The starting design is a nanobody directed at a pyridoxamine 5'-phosphate oxidase family protein from Rothia.

Target: MKEGTQSPLTELDEQTCLRLLNNHSIGRLASSLGNKIDLFAVRYVIHKGKIYFQTKPGDTFSSIVVTRKVAFEIDEARFDSVKQVTVYGTAHWYPYDVDIDTELLEEARVASADVMHWVEITPEKVSGRELKLR

Starting nanobody: DVQLVESGGGLVQPGGSLRLSCAASGDTFNINRMGWYRQAPGKQRELVATIARDGISYYADSVKGRFTISRDNAKNTVYLQMNSLRPEDTAVYYCNAKTFSWYSPDIRYWGQGTLVTVSS

Computed backbone of the complex, before any changes:
Amino acid sequence: MKEGTQSPLTELDEQTCLRLLNNHSIGRLASSLGNKIDLFAVRYVIHKGKIYFQTKPGDTFSSIVVTRKVAFEIDEARFDSVKQVTVYGTAHWYPYDVDIDTELLEEARVASADVMHWVEITPEKVSGRELKLR
Amino acid sequence: DVQLVESGGGLVQPGGSLRLSCAASGDTFNINRMGWYRQAPGKQRELVATIARDGISYYADSVKGRFTISRDNAKNTVYLQMNSLRPEDTAVYYCNAKTFSWYSPDIRYWGQGTLVTVSS
């Protein structure tokens, strides 16, 4: 017997997506260079509509410098649902500190022996989905 | 508008422990980050620790491994457990809350401060 049910998958409106991005601190960045797709976790902050995180020179840096197109993703898992937000945008890297609030920089700074660079993502498209689990 | 009330400061011997609390009230819906700053006599205020709504925290190097920040989102309350206290930790500790808007800088709210004195 097929019963009437609501779809388990719904779209989130933009304001919900932006609030979720503000409420989390860890996300995943995807980028590509040639045939290679890279995916990493980053600690991030939001400032004036842009996403900031640190990474080291290397694989992440090369992909961002050459392609500049990135996808950024966060999720929020609850007992009965998972919400996901994806940001498609353009990345810009800085070899030195960015011109944002100093305290915000420290909240996102990654402790490392390596030289760390800031990446700024300018969002071009923000979309979100909710999957009901129960 | 947000009000912050700190408690838990006091006098403690080196190596001792204290637990600070800070309760937020008022328009708390948009509070994202809460944290603690401190200011010793004759010094600039410095960040001690912050914690986001998702529970992810940051610590200044000078307190890593000794201090632990936590929060109870239902109570809009942040805590700072301070262990292995040193005389250098003597300061007025200020609670801070930040509200985020996507396109605007954070609005910051401060408590009145609570004094922590670490001396023999």

Numbering is sequential along each chain, with no antibody scheme. CDR1 lies against the target helix carrying Arg19 and Asn22, and CDR2 follows target His24 to Ile26 and reaches Arg43. From CDR3, Trp102 rests among target Leu18, Leu21, Ile46 and Gly49. The binder's Arg33, Lys98 and Arg108 face an acidic stretch of the target: Asp101, Glu103 and Glu107. Every structure and outcome here is computed, and none has been measured.

## Design 1

K98R with F100T ranks better than the start and becomes the working design. In CDR3, Thr100 keeps the phenylalanine's contact with target Asn22, adds a backbone hydrogen bond to it and touches Ile46. The smaller residue may let the loop settle closer. Arg98 only grazes target Leu104, where lysine had a salt bridge to Glu107, and binder Trp102 loses its backbone bond to Gly49.

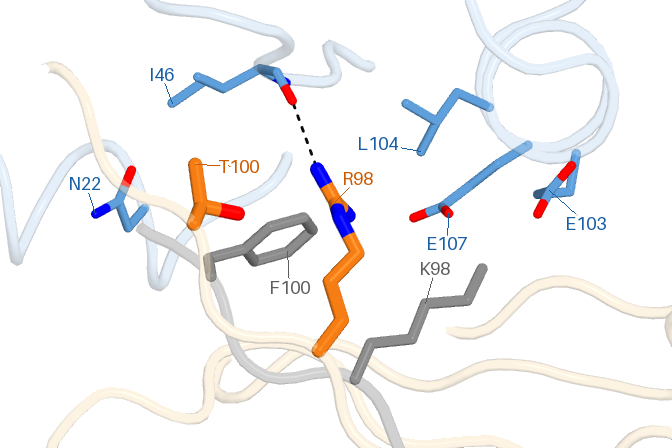
F100T and K98R near target Asn22, Ile46 and Glu107, with old side chains gray, new ones orange and target residues blue. These views use one predicted model apiece and draw its polar contacts as dashes; the text goes by what most predictions agree on, which may be fewer bonds.

## Design 2

The calculation favors Y58W, D106T and R108Y, and all are kept. Trp58 in CDR2 still lies on target Glu106 and Glu107 and adds a hydrogen bond to the Glu106 backbone. Tyr108 trades salt bridges with target Asp101 and Glu103 for a hydrogen bond to Asp101, while position 106 stays peripheral. Binder Trp102 regains its bond to Gly49. The credit cannot be divided among the substitutions.

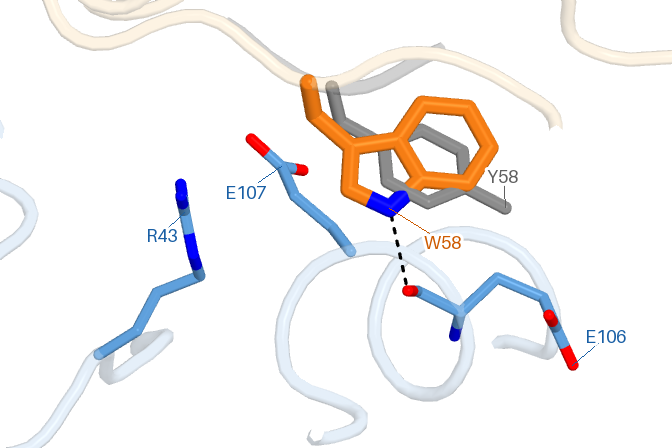
Y58W beside target Arg43, Glu106 and Glu107.

## Design 3

R53L, I56V and R98I score far below the working design and are dropped. No reliable pose emerges, so only the old contacts offer clues. Binder Arg53 lay against target Asn23, Ile56 covered Ser25 and Ile26, and Arg98 had by now paired with Glu107. Removing positive charge beside an acidic surface is one plausible cost.

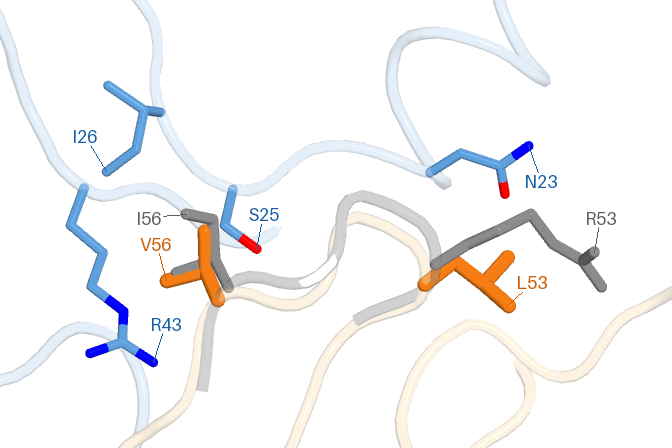
I56V and R53L near target Asn23, Ser25 and Ile26.

## Design 4

T50I and S57T, both in CDR2, are predicted to boost binding and are carried forward. Ile50 replaces a hydrogen bond to target Glu107 with packing, probably against the glutamate's aliphatic stem. Thr57 makes a backbone hydrogen bond to target Arg43, which serine was scarcely touching. Framework Leu47 also comes to rest on target Glu106.

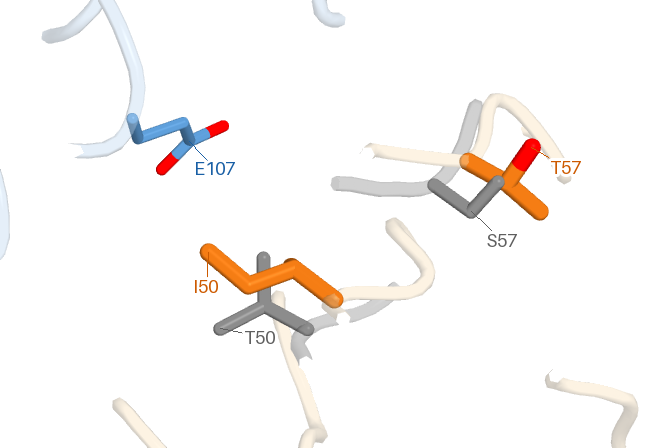
T50I and S57T, with target Glu107.

## Design 5

T100F and Y108R, which restore starting residues, rank worse and are not kept. Phe100 still touches target Asn22 but gives up the backbone bond and the Ile46 contact. Arg108 recovers its salt bridges to target Asp101 and Glu103, yet these are evidently not enough to carry the pair.

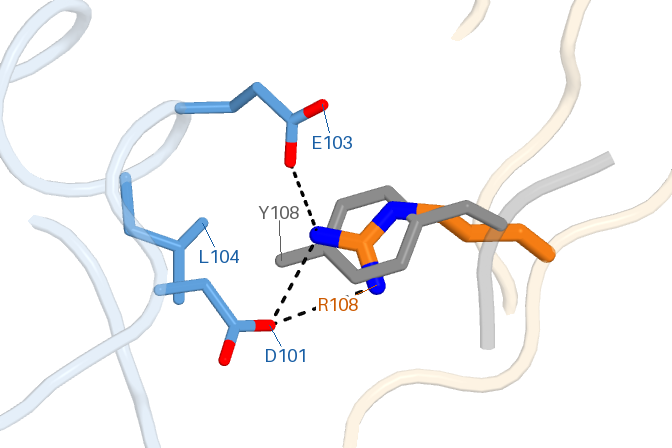
Y108R facing target Asp101, Glu103 and Leu104.

## Design 6

S104E with P105G scores above the working design and replaces it. Ser104 had no steady contact and Pro105 leaned on target Lys48; both new residues merely brush that lysine. Binder Asn30 gains a hydrogen bond to Arg19. The local contacts explain little, though a freer CDR3 backbone or a negative charge near Lys48 might help.

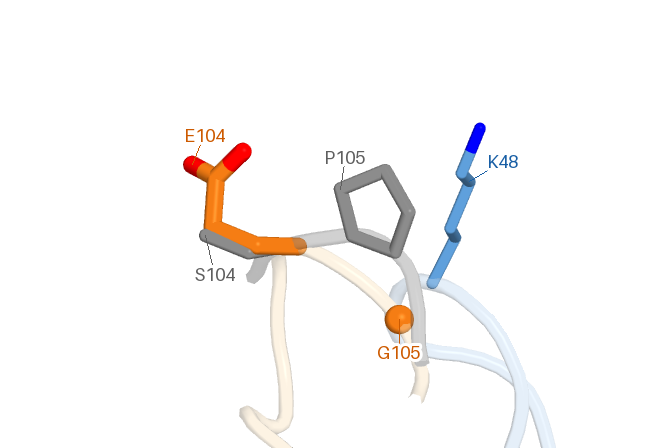
P105G and S104E near target Lys48.

## Design 7

S101T, G105W and T106K are strongly disfavored and set aside. Binder residue 101 still only skims target Asn22, Trp105 finds no lasting partner, and Lys106 settles on target Leu104. Elsewhere, contacts with target Arg19, Arg43 and Glu106 disappear, suggesting that the bulkier CDR3 shifts the whole binder.

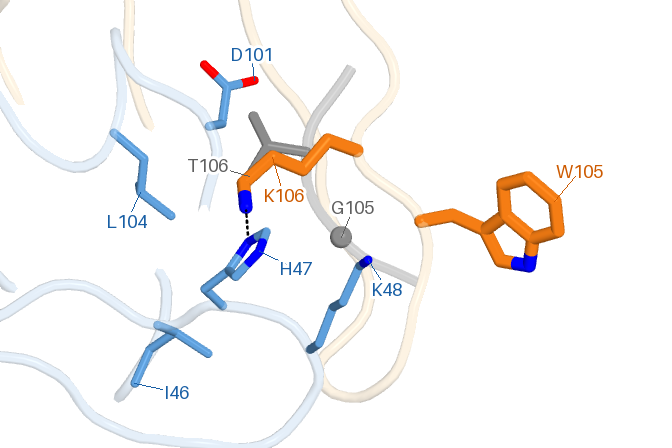
T106K and G105W near target Ile46, Lys48 and Leu104.

## Design 8

R33K with Y103P ranks worse, leaving the working design unchanged. Lys33 in CDR1 keeps the salt bridge to target Glu107 but loses arginine's hydrogen bonds to the Asn22 and His24 backbone; a branched guanidinium can serve more partners than an amine. Binder residue 103 makes little contact either way, but proline may strain the loop, since neighboring Trp102 loses its bond to target Gly49.

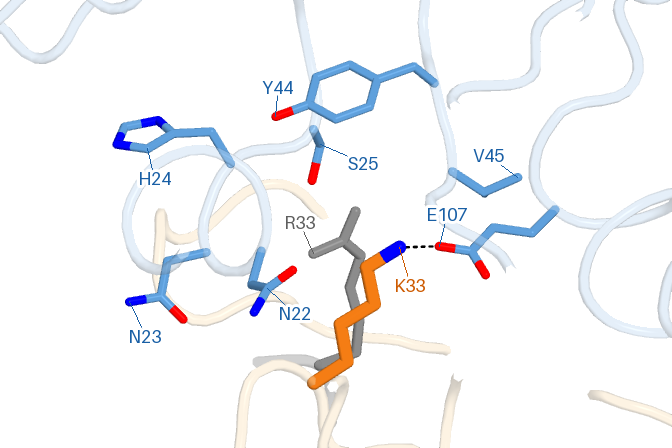
R33K among target Asn22, His24 and Glu107.

## Design 9

D54L and Y103R are predicted to diminish binding sharply and are discarded. The complex has no convincing pose. Asp54 in CDR2 had packed on target His24 and bonded to the Asn23 backbone and to both backbone and side chain of Ser25. Leucine cannot supply those side-chain bonds, although Arg103, replacing a lightly engaged tyrosine, may share the blame.

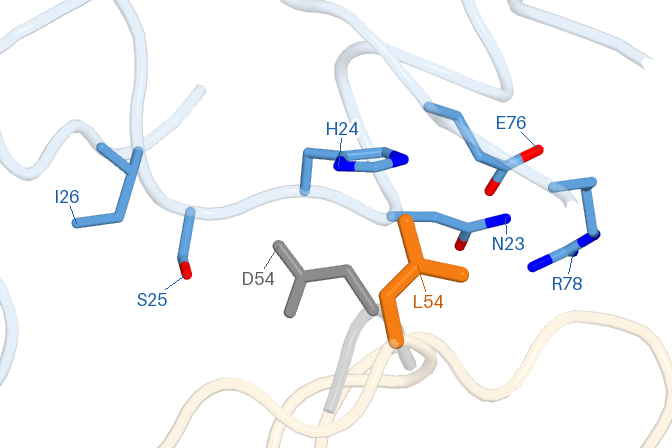
D54L laid onto the earlier design's pose, near target Asn23, His24 and Ser25.

## Design 10

S101D and W102Y rank better and enter the working design. Tyr102 keeps tryptophan's packing on target Leu18, Leu21, Ile46 and Gly49, along with the backbone bond, and its hydroxyl adds a bond to the Gly49 backbone. Binder Tyr103 now lies on Leu18 and Gly49, perhaps because the smaller ring leaves room. The binder's Asp101, like the serine, hardly meets target Asn22.

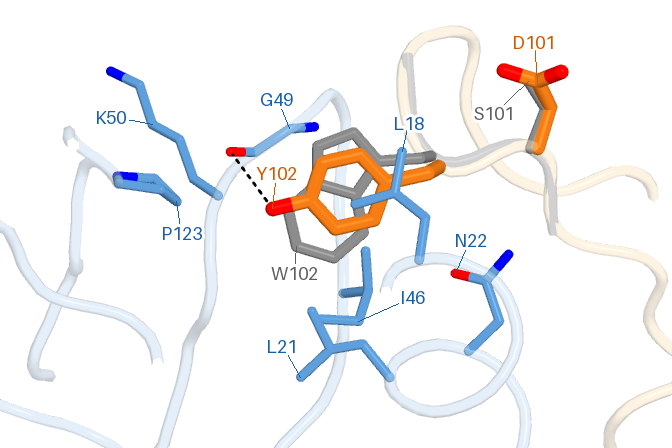
W102Y and S101D near target Leu18, Leu21, Asn22, Ile46 and Gly49.

## Design 11

With N32S, R33Y and Y102P, the binder scores far lower, and none is retained. No dependable pose is found. Binder Asn32 and Arg33 had both bonded to the backbone of target Asn22, Arg33 also paired with Glu107, and Tyr102 filled the hydrophobic patch. Proline has neither an aromatic ring nor a backbone NH, but any of these losses could be responsible.

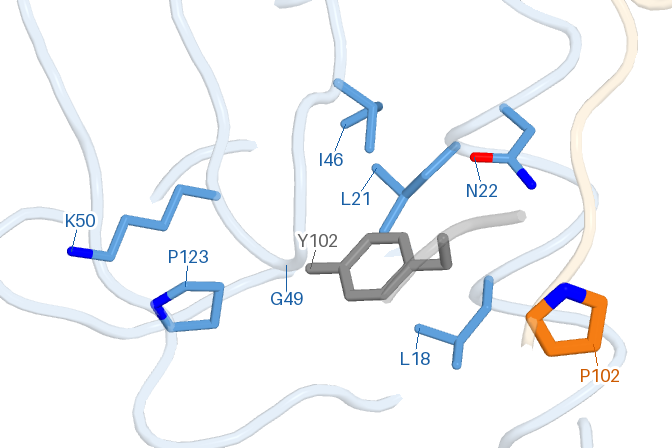
Y102P laid onto the earlier design's pose, among target Leu18, Leu21, Ile46 and Gly49.

## Design 12

The calculation heavily disfavors T100F with Y102W, so the working design stands. Trp102 occupies the same patch and reaches target Pro123, while Phe100 touches Ile46 but again lacks the backbone bond to Asn22. CDR1 loses its hydrogen bonds to target Arg19, and Asn32 its bond to Asn22. Tryptophan served well in earlier designs, so I suspect the phenylalanine, or the combined bulk, of displacing CDR1.

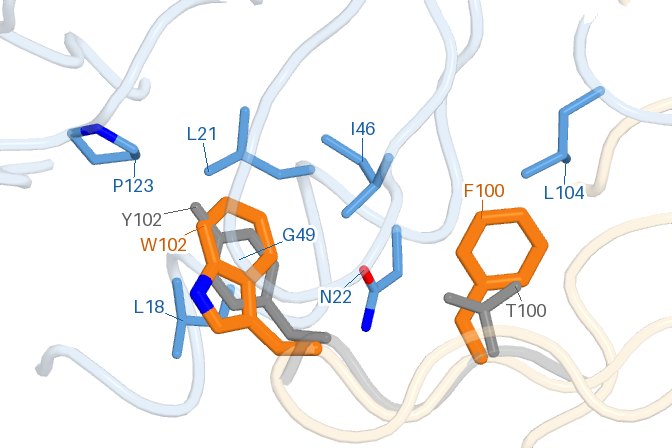
Y102W and T100F near target Leu18, Asn22, Ile46 and Pro123.

## Design 13

T100I and Y103R rank far worse and are left behind, with no trustworthy pose. Thr100 had bonded to target Asn22, and Tyr103 had covered Leu18 and Gly49. Isoleucine is branched like threonine but larger and nonpolar, while arginine brings charge to a hydrophobic contact. Either could be the problem.

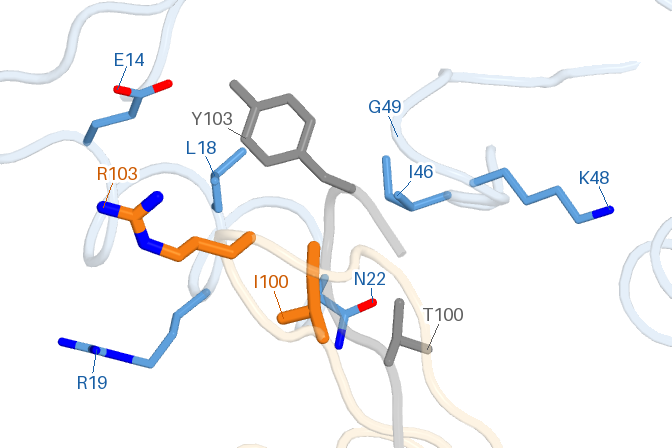
T100I and Y103R near target Leu18, Asn22 and Gly49.

## Design 14

Predicted binding falls steeply with N32T and D54T, and neither is adopted. The pose is again uncertain. Binder Asn32 and Asp54 had held the target segment from Asn22 to Ser25 through hydrogen bonds. Threonine is polar too, but its hydroxyl probably lacks the reach and geometry of an amide or carboxylate.

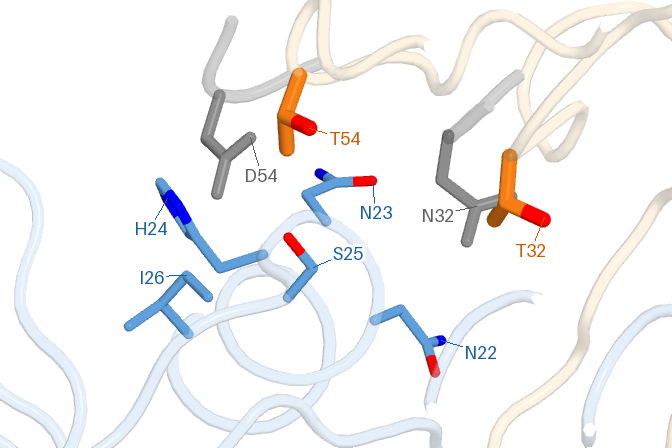
D54T and N32T along target Asn22 to Ile26.

## Design 15

T57I with Y102F scores about level with the working design, which stays in place. Ile57 preserves the backbone bond to target Arg43. Phe102 keeps the hydrophobic packing and the backbone bond to target Gly49, losing only the hydroxyl's bond. Unless the substitutions offset each other, neither hydroxyl matters much.

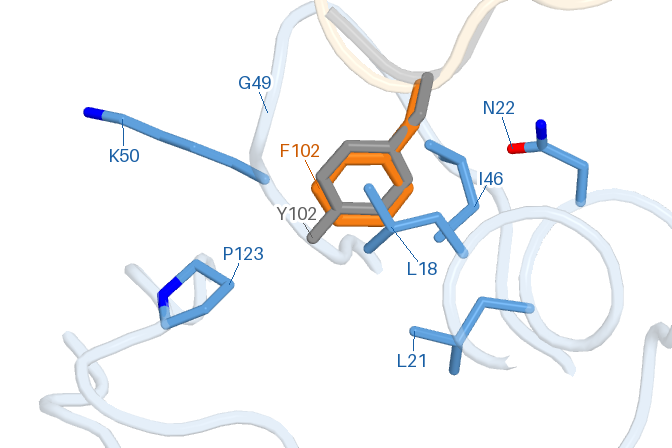
Y102F among target Leu18, Leu21, Ile46 and Gly49.

## What the target wants

Design 10 is the best overall, ranking far above the start with a confidently predicted interface. It carries T50I, S57T, Y58W, K98R, F100T, S101D, W102Y, S104E, P105G, D106T and R108Y.

Final nanobody: DVQLVESGGGLVQPGGSLRLSCAASGDTFNINRMGWYRQAPGKQRELVAIIARDGITWYADSVKGRFTISRDNAKNTVYLQMNSLRPEDTAVYYCNARTTDYYEGTIYYWGQGTLVTVSS

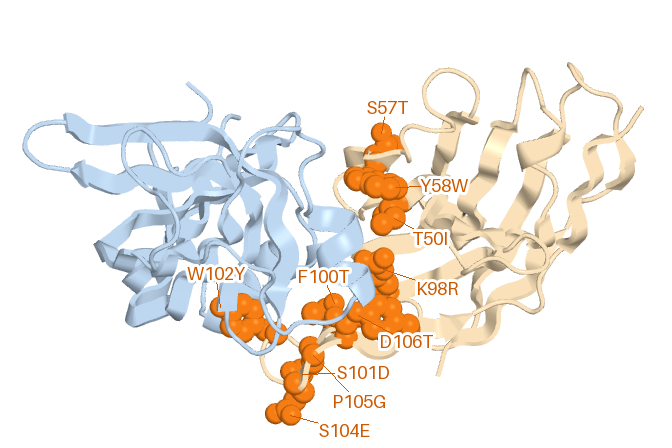
The final complex, with the target pale blue, the binder pale orange and side chains that differ from the start as orange spheres.

The predictions favor an aromatic residue at binder position 102, set on target Leu18, Leu21 and Ile46 with its backbone bonded to Gly49. Tyrosine and phenylalanine appear comparable there, with Tyr103 alongside. Target Asn22 to Ser25 calls for precise hydrogen bonding, supplied by binder Asn32, Arg33, Asp54 and the backbone of a small Thr100, while Phe29 and Asn30 hold target Arg19.

On the acidic side, the favored arrangement pairs binder Arg33 and Arg98 with target Glu107 and surrounds them with packing from Leu47, Ile50, Trp58 and Tyr108. Not every carboxylate seems to need a salt bridge.

The calculation argues against larger hydrophobic residues at binder position 100, added bulk at 105 and 106, proline at 102 or 103, arginine at 103, and replacing Asn32, Arg33 or Asp54. Each of these came with other substitutions, so the preferences at individual positions remain inferences.